# Shaping a minibinder against an AMP-binding enzyme C-terminal domain

The target was an AMP-binding enzyme C-terminal domain-containing protein, and the sequence used may represent just one domain of it.

Target sequence: MEVESALVSHEGVAEAAVVPQPDETTGQAIVAFVTMEGGGDPPEEFMSELRNHVGKKIGKLARPKRFIWADDLPKTRSGKIMRRLLRDIAAGRELGDVTTLRDPTVTAQLKQKVAARQGEED

The binder began as an 89-residue helical miniprotein: SLSDEEKIAFLERILKKEEEAKSIRDFLGAVFIYAGLAGLDISQAAPLKRKLRADDPDVEESYRRFREDFAEKINNKIAILRRRIEAAQ

Predicted structure:
């Protein structure tokens, strides 16, 4: 079972995409970009609930290290989520050509959310 | 694991969201998040979510019935939790 499928199996989750992020301790960590049913950001208690949900479905090692609560995910005009772009956003890398995106403003919103999460010391 | 006080707070947020919600989807989002965290069975909301996504013409009537029934369940759960807090003193 994929981590993305486990995330979306929670009724409160609308969409999810996971990407790897380099991690000094473990080598690779899972970053989950999640949109909520009904929109907005959930309370911090929901992060633990969702992480536990993945643990029950797959196993504790599959649990994402980071959750980024998004209003929308970057998609091609055909509707496919652009995971390469999400990897770049999660890593803080410069984004390449984004003219193929269905809605280019999504990347700016996600960059702000990632920067805010990295500023949290937890 | 949430305390009984925290569960009450989440249930009360759903009741407030009922007053302020701009759409059925907005209210259901609160139900799926807060009711589940507070230990209520949220499986009754799944059929309404499916109707909403399918643009089912019956969704408004289904929503009204769900809203009334669920508000009663929320208030009953809050009463149970408050009694547990009092008994633990």

The site on the target included Glu45, Phe46 and Glu49 in a helix, and Ala14 and Met36 in strands. Loops supplied His10 through Val13, Glu37, Gly38, Pro42 and Pro43. This surface mixed acidic side chains with a small hydrophobic patch.

All structures and binding effects described here were computed in silico, not measured. Each variant was built from, and compared with, the parent sequence, meaning the best design found up to that point.

## The binder's first and fourth helices

The first variant carried F10V. Phe10, in the binder's first helix, had rested against target Glu45. When this mutation was made, the binder was predicted to bind worse, and the parent sequence was kept. No reliable pose emerged for the variant. Valine is short and branched, so it probably could not cover the surface that the aromatic ring had reached.

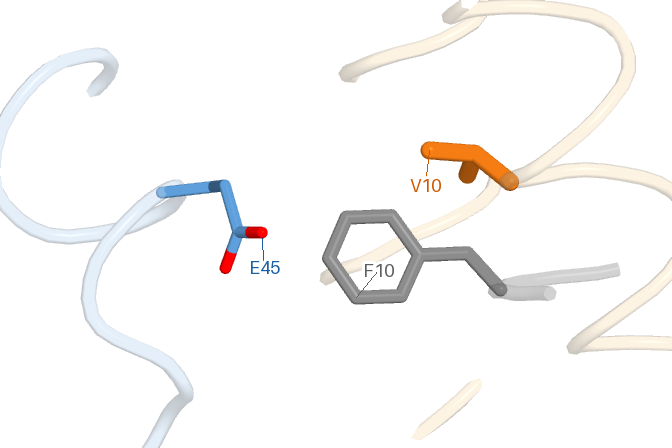
F10V beside target Glu45, with the old side chain in gray, the new one in orange and the target in blue. Each close-up shows one of several predicted models, with close polar atoms joined by dashes; the text goes by what most predictions agree on, which may be fewer bonds.

I78M changed a residue in the binder's fourth helix that had no steady contact with the target. The mutation improved predicted binding and entered the parent sequence. Met78 made no lasting contact either, so the interface did not explain the gain. The more flexible side chain may have suited the binder's own packing.

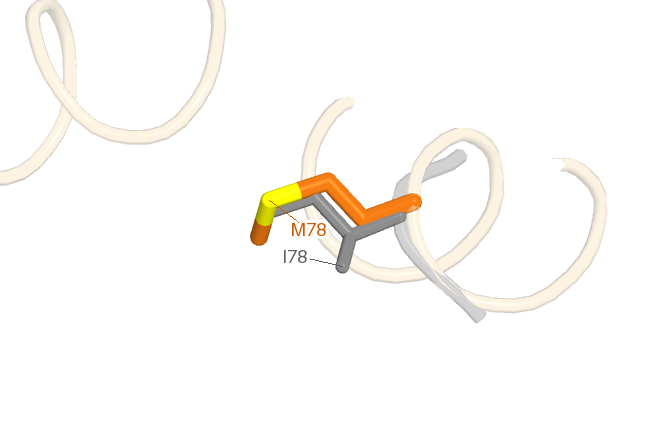
I78M, with no target residue near enough to be drawn.

## Target Glu11 and the patch around Pro43

Next came K49Y, in the third helix. Binder Lys49 had formed a salt bridge with target Glu11, donated a hydrogen bond to that residue's backbone and leaned on target Glu37. The mutation badly hurt predicted binding and was discarded. The variant could not be placed on the target with confidence. A slender, positive lysine suits a space between two glutamates, and a bulky, neutral tyrosine probably could replace neither its charge nor its fit.

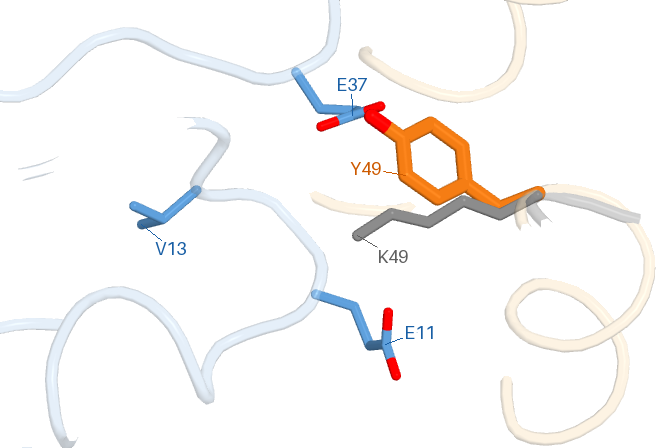
K49Y laid onto the parent's pose, with target Glu11, Val13 and Glu37.

I33L and Y34F were made together in the second helix. Binder Ile33 had packed against target Met36, Pro43 and Phe46, and binder Tyr34 against Pro43. The double mutant was likely a far poorer binder than the parent sequence and was dropped. It had no dependable pose. One mutation shifted a side-chain branch and the other removed a hydroxyl group, but this variant alone could not show which mattered.

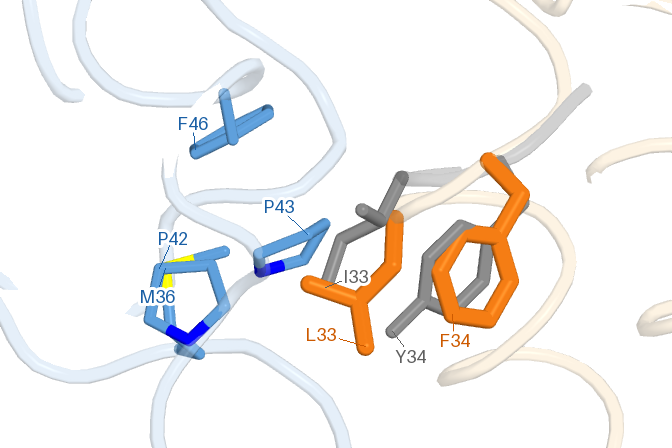
I33L and Y34F near target Met36, Pro42, Pro43 and Phe46.

## Along the target helix bearing Glu45 and Glu49

E6R reversed a charge in the first helix, where binder Glu6 had sat close to the equally negative target Glu45. Adding it was expected to make binding tighter, and it was carried forward. Arg6 formed a salt bridge with Glu45. The likely benefit was twofold, since a single substitution removed a repulsion and put an attraction in its place.

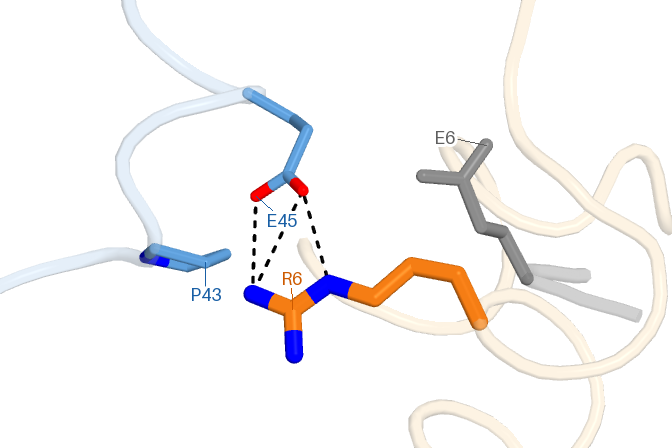
E6R with target Pro43 and Glu45.

The next variant paired I33V with G36T. Binder Ile33 had lain on the hydrophobic patch, while binder Gly36 had no steady partner on the target. Under these mutations, predicted affinity moved upward, and both joined the parent sequence. Val33 still touched target Pro43 and Phe46 but no longer Met36, and Thr36 packed against target Glu49. Giving position 36 a side chain may have extended the interface, although the credit could not be divided between the two mutations.

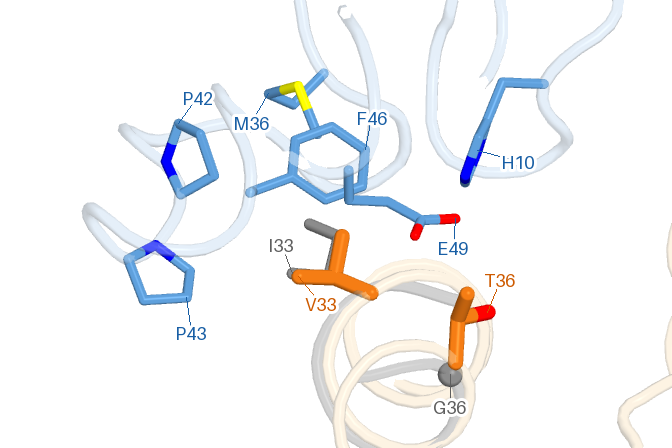
I33V and G36T with target His10, Met36, Pro42, Pro43, Phe46 and Glu49.

R25N and L37M both altered the second helix. Binder Arg25 had packed against target Glu37 and formed a salt bridge with it, and binder Leu37 had nestled among target Glu45, Phe46 and Glu49. With both mutations made, the binder was predicted to bind worse, so neither was kept. Asn25 still touched Glu37 but had no charge to pair with it. Met37 retained leucine's partners, while binder Thr36 lost its contact with Glu49. The missing salt bridge was a plausible cause, though the methionine may also have contributed.

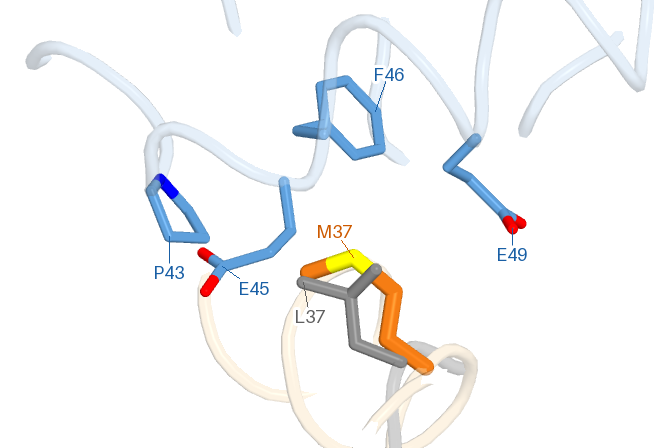
L37M with target Pro43, Glu45, Phe46 and Glu49.

L37P changed the same binder leucine on its own, at its seat among target Glu45, Phe46 and Glu49. It greatly weakened predicted binding and was rejected. Pro37 only grazed Glu49, and binder Thr36 again lost that contact. Proline has little reach and lacks the backbone NH that helices use for hydrogen bonding, so it probably both left a gap and distorted the helix.

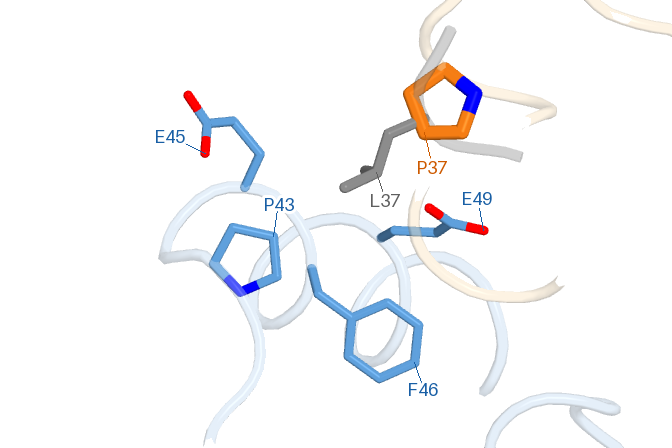
L37P with target Pro43, Glu45, Phe46 and Glu49.

## The binder's third helix and its surroundings

K51A shortened a lysine in the third helix that had made no persistent contact with the target. The mutation hurt predicted binding, and the parent sequence stood. Ala51 was likewise out of contact, leaving no direct explanation. One possibility was that losing a positive charge reduced the general attraction to this acidic site.

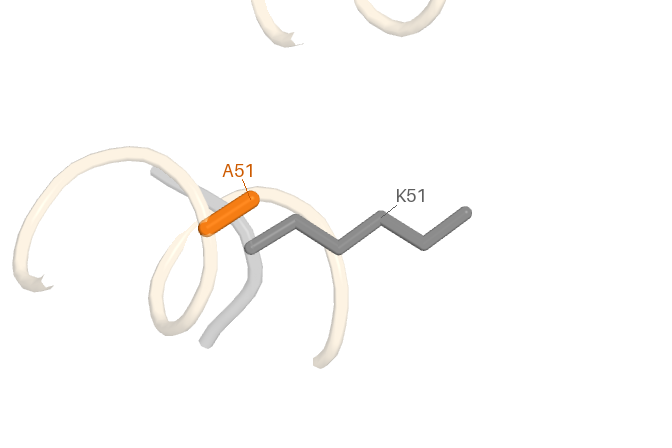
K51A, with no target residue within drawing range.

I42L lay in the loop between the binder's second and third helices, where Ile42 had no steady target contact at this stage. This variant was likely a much poorer binder than its parent and was set aside. Leu42 gained no contact, so the interactions did not account for the large drop. Isoleucine's branching near the backbone may have helped shape the loop and position the neighboring helices.

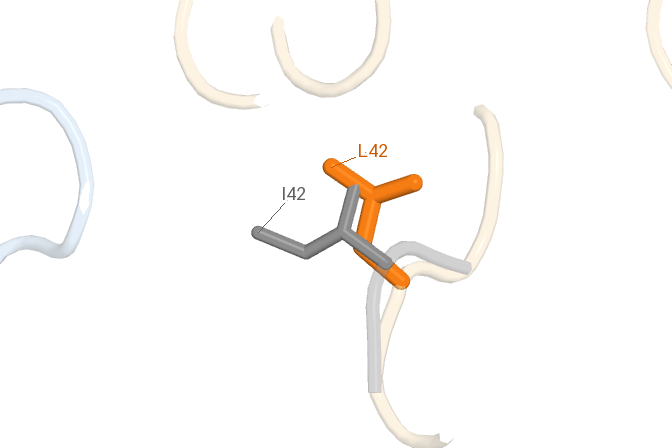
I42L, with no target residue close enough to show.

D26Q and L52Y were then introduced together. Binder Asp26 had only brushed target Gly38, and binder Leu52 had no stable contact with the target. Adding the pair was expected to tighten binding, and both were carried forward. Gln26 remained at the fringe near Gly38, while Tyr52 formed a hydrogen bond with target Glu37. Binder Arg25 also gained a hydrogen bond to the Glu37 backbone, and binder Phe32 came to rest against that glutamate. This richer network may have driven the gain, as may the removal of a negative charge near an acidic surface. Neither mutation was tested alone.

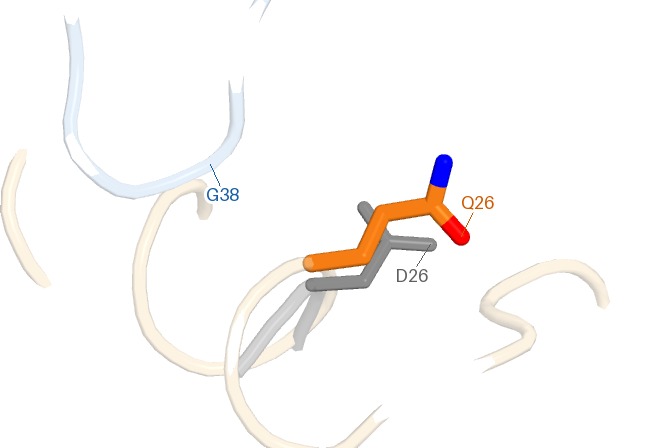
D26Q beside target Gly38.

## The binder's framework and the hydrophobic patch

I8V trimmed a first-helix residue that had not engaged the target in any steady way. Under this mutation, predicted affinity hardly moved, and the parent sequence was retained. Val8 made no steady contact either, and the binder apparently tolerated having one carbon fewer there.

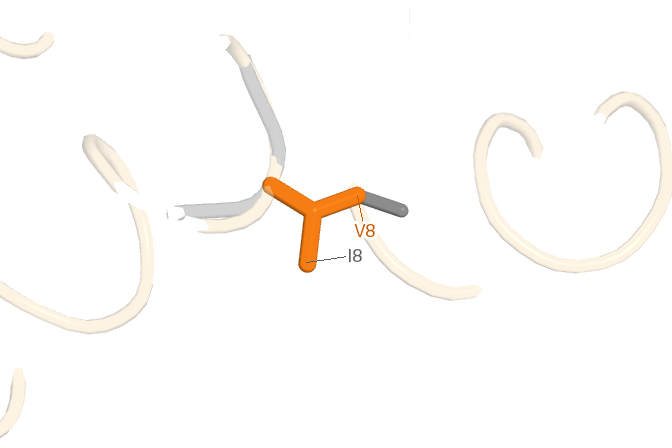
I8V, with no target residue close enough to appear.

L11A, in the first helix, was combined with S43T, in the third. Neither original binder residue had made a lasting contact with the target. When these mutations were made, the binder was predicted to bind worse, and both were dropped. The new residues also stayed out of contact, but binder Phe32 lost its packing against target Glu37, and binder Leu37 lost target Glu49. A cavity left by the leucine could have shifted the helices, although an effect of the threonine could not be excluded.

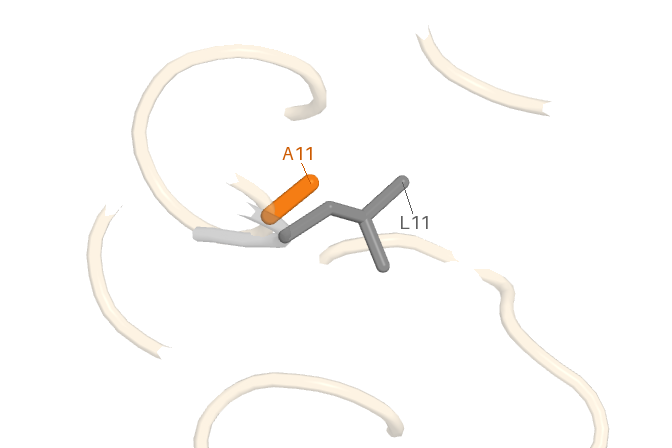
L11A, with no target residue near enough to be shown.

V33L returned to the hydrophobic patch, where binder Val33 had touched target Pro43 and Phe46. It had essentially no effect on predicted binding, so valine stayed. Leu33 additionally reached target Met36 and Pro42, and binder Leu37 picked up Pro43. However, binder Phe32 lost target Gly12, and binder Thr36 lost target Glu49, so gains and losses may have cancelled. The tolerance for leucine also pointed to Y34F as the likelier problem in the earlier I33L and Y34F variant, though the parent sequence had changed since then.

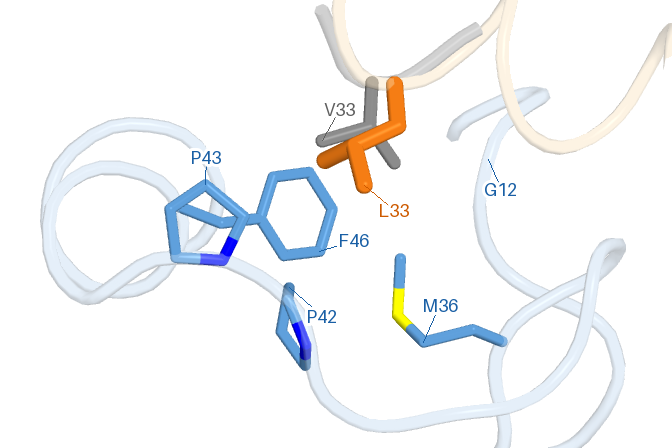
V33L with target Gly12, Met36, Pro42, Pro43 and Phe46.

N76R added a positive charge to the fourth helix, where binder Asn76 had no steady target partner. It left predicted binding about the same and was not adopted. Arg76 found no partner either, suggesting that extra positive charge did not help simply by being present.

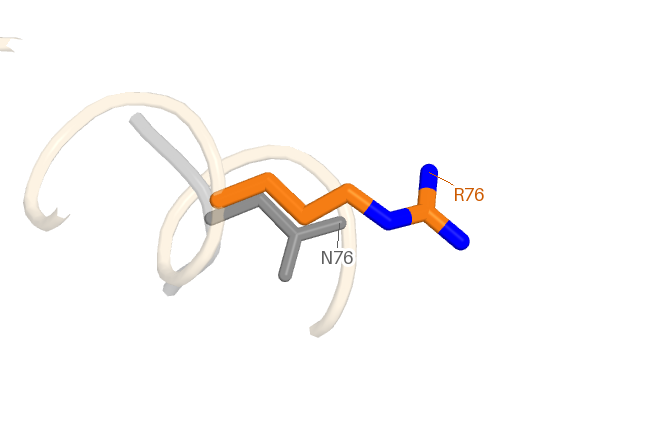
N76R, with no target residue in range to be drawn.

I80E placed a negative charge in the same helix, replacing an isoleucine with no regular target contact. The variant was likely on par with the parent sequence, which was kept. Binder Glu80 also stayed off the interface, probably too far from the target's glutamates for repulsion to matter.

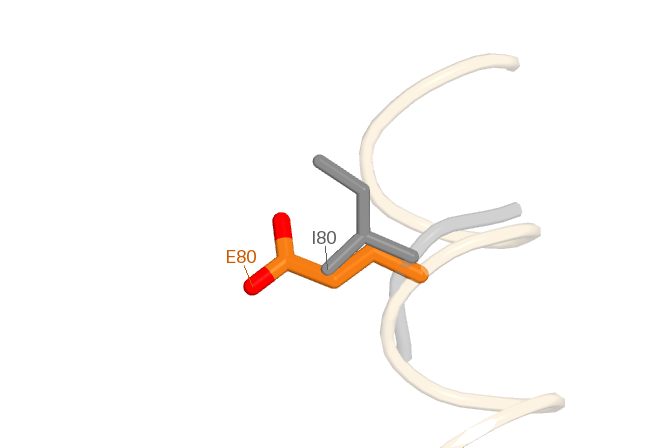
I80E, with no target residue sufficiently near to draw.

## Contacts with target Glu45 and Glu37

L2N was paired with R25M. Binder Leu2, in the N-terminal loop, had packed against target Glu45. Binder Arg25 had held target Glu37 through packing, a salt bridge and a hydrogen bond to its backbone. Adding these mutations was expected to make binding much weaker, and they were rejected. Asn2 had no steady contact, Met25 kept only the packing, and binder Phe32 slipped away from Glu37. Both variants that replaced Arg25 lost its salt bridge and fared worse, which suggested that the charge mattered, but each also carried a second mutation.

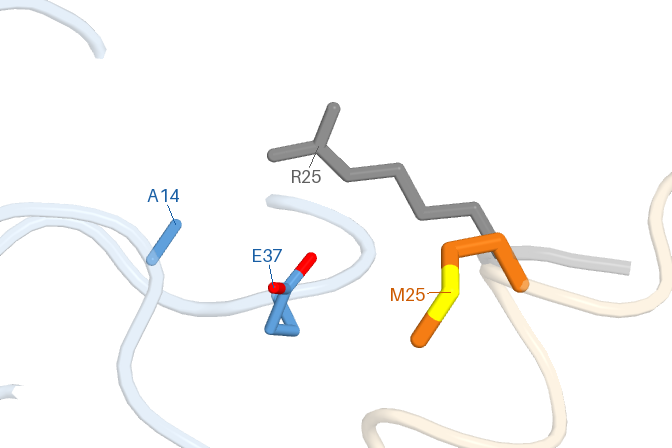
R25M with target Ala14 and Glu37.

## What this target wants from a binder

The best design carried E6R, D26Q, I33V, G36T, L52Y and I78M. It was predicted to bind far better than the starting design, and its interface was modelled with confidence.

Final sequence: SLSDERKIAFLERILKKEEEAKSIRQFLGAVFVYATLAGLDISQAAPLKRKYRADDPDVEESYRRFREDFAEKINNKMAILRRRIEAAQ

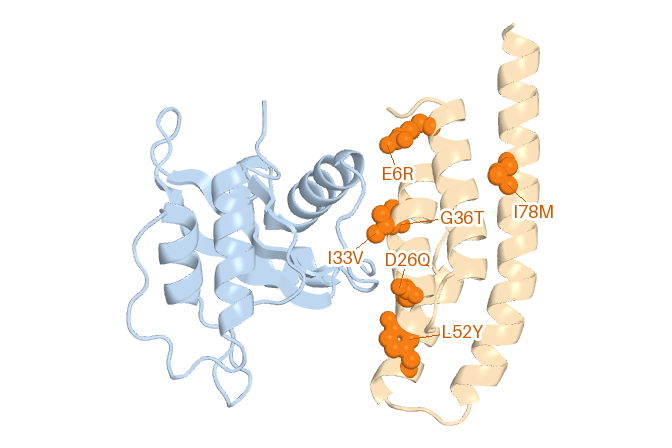
The final complex, with the target in pale blue, the binder in pale orange and side chains that differ from the start as orange spheres.

The predictions favored positive side chains placed directly against the target's glutamates. Binder Arg6 paired with target Glu45, binder Lys49 with target Glu11 and Glu37, and binder Arg25 and Arg53 with Glu37. That glutamate was the hub of the polar interface and also accepted a hydrogen bond from binder Tyr52.

Around those charges, the predictions favored close, largely nonpolar packing. Binder Leu2 and Phe10 covered target Glu45, and binder Phe32 lay across target Glu11, Gly12 and Glu37. Binder Val33, Tyr34 and Leu37 covered the region around target Pro43 and Phe46, with binder Thr36 reaching target Glu49. Position 33 accepted either valine or leucine, whereas tyrosine remained the safer choice at 34. Binder Ile42 and Ala46 also rested against target Glu11 in the final model.

The predictions argued against an acidic residue facing target Glu45, uncharged replacements for binder Lys49 and probably Arg25, a small residue at binder position 10, and proline at 37. They also called for care with residues that seemed to lack target contacts. Binder positions 8, 76 and 80 tolerated the changes tried, but I42L, K51A and the L11A and S43T pair all lowered predicted binding, while I78M raised it.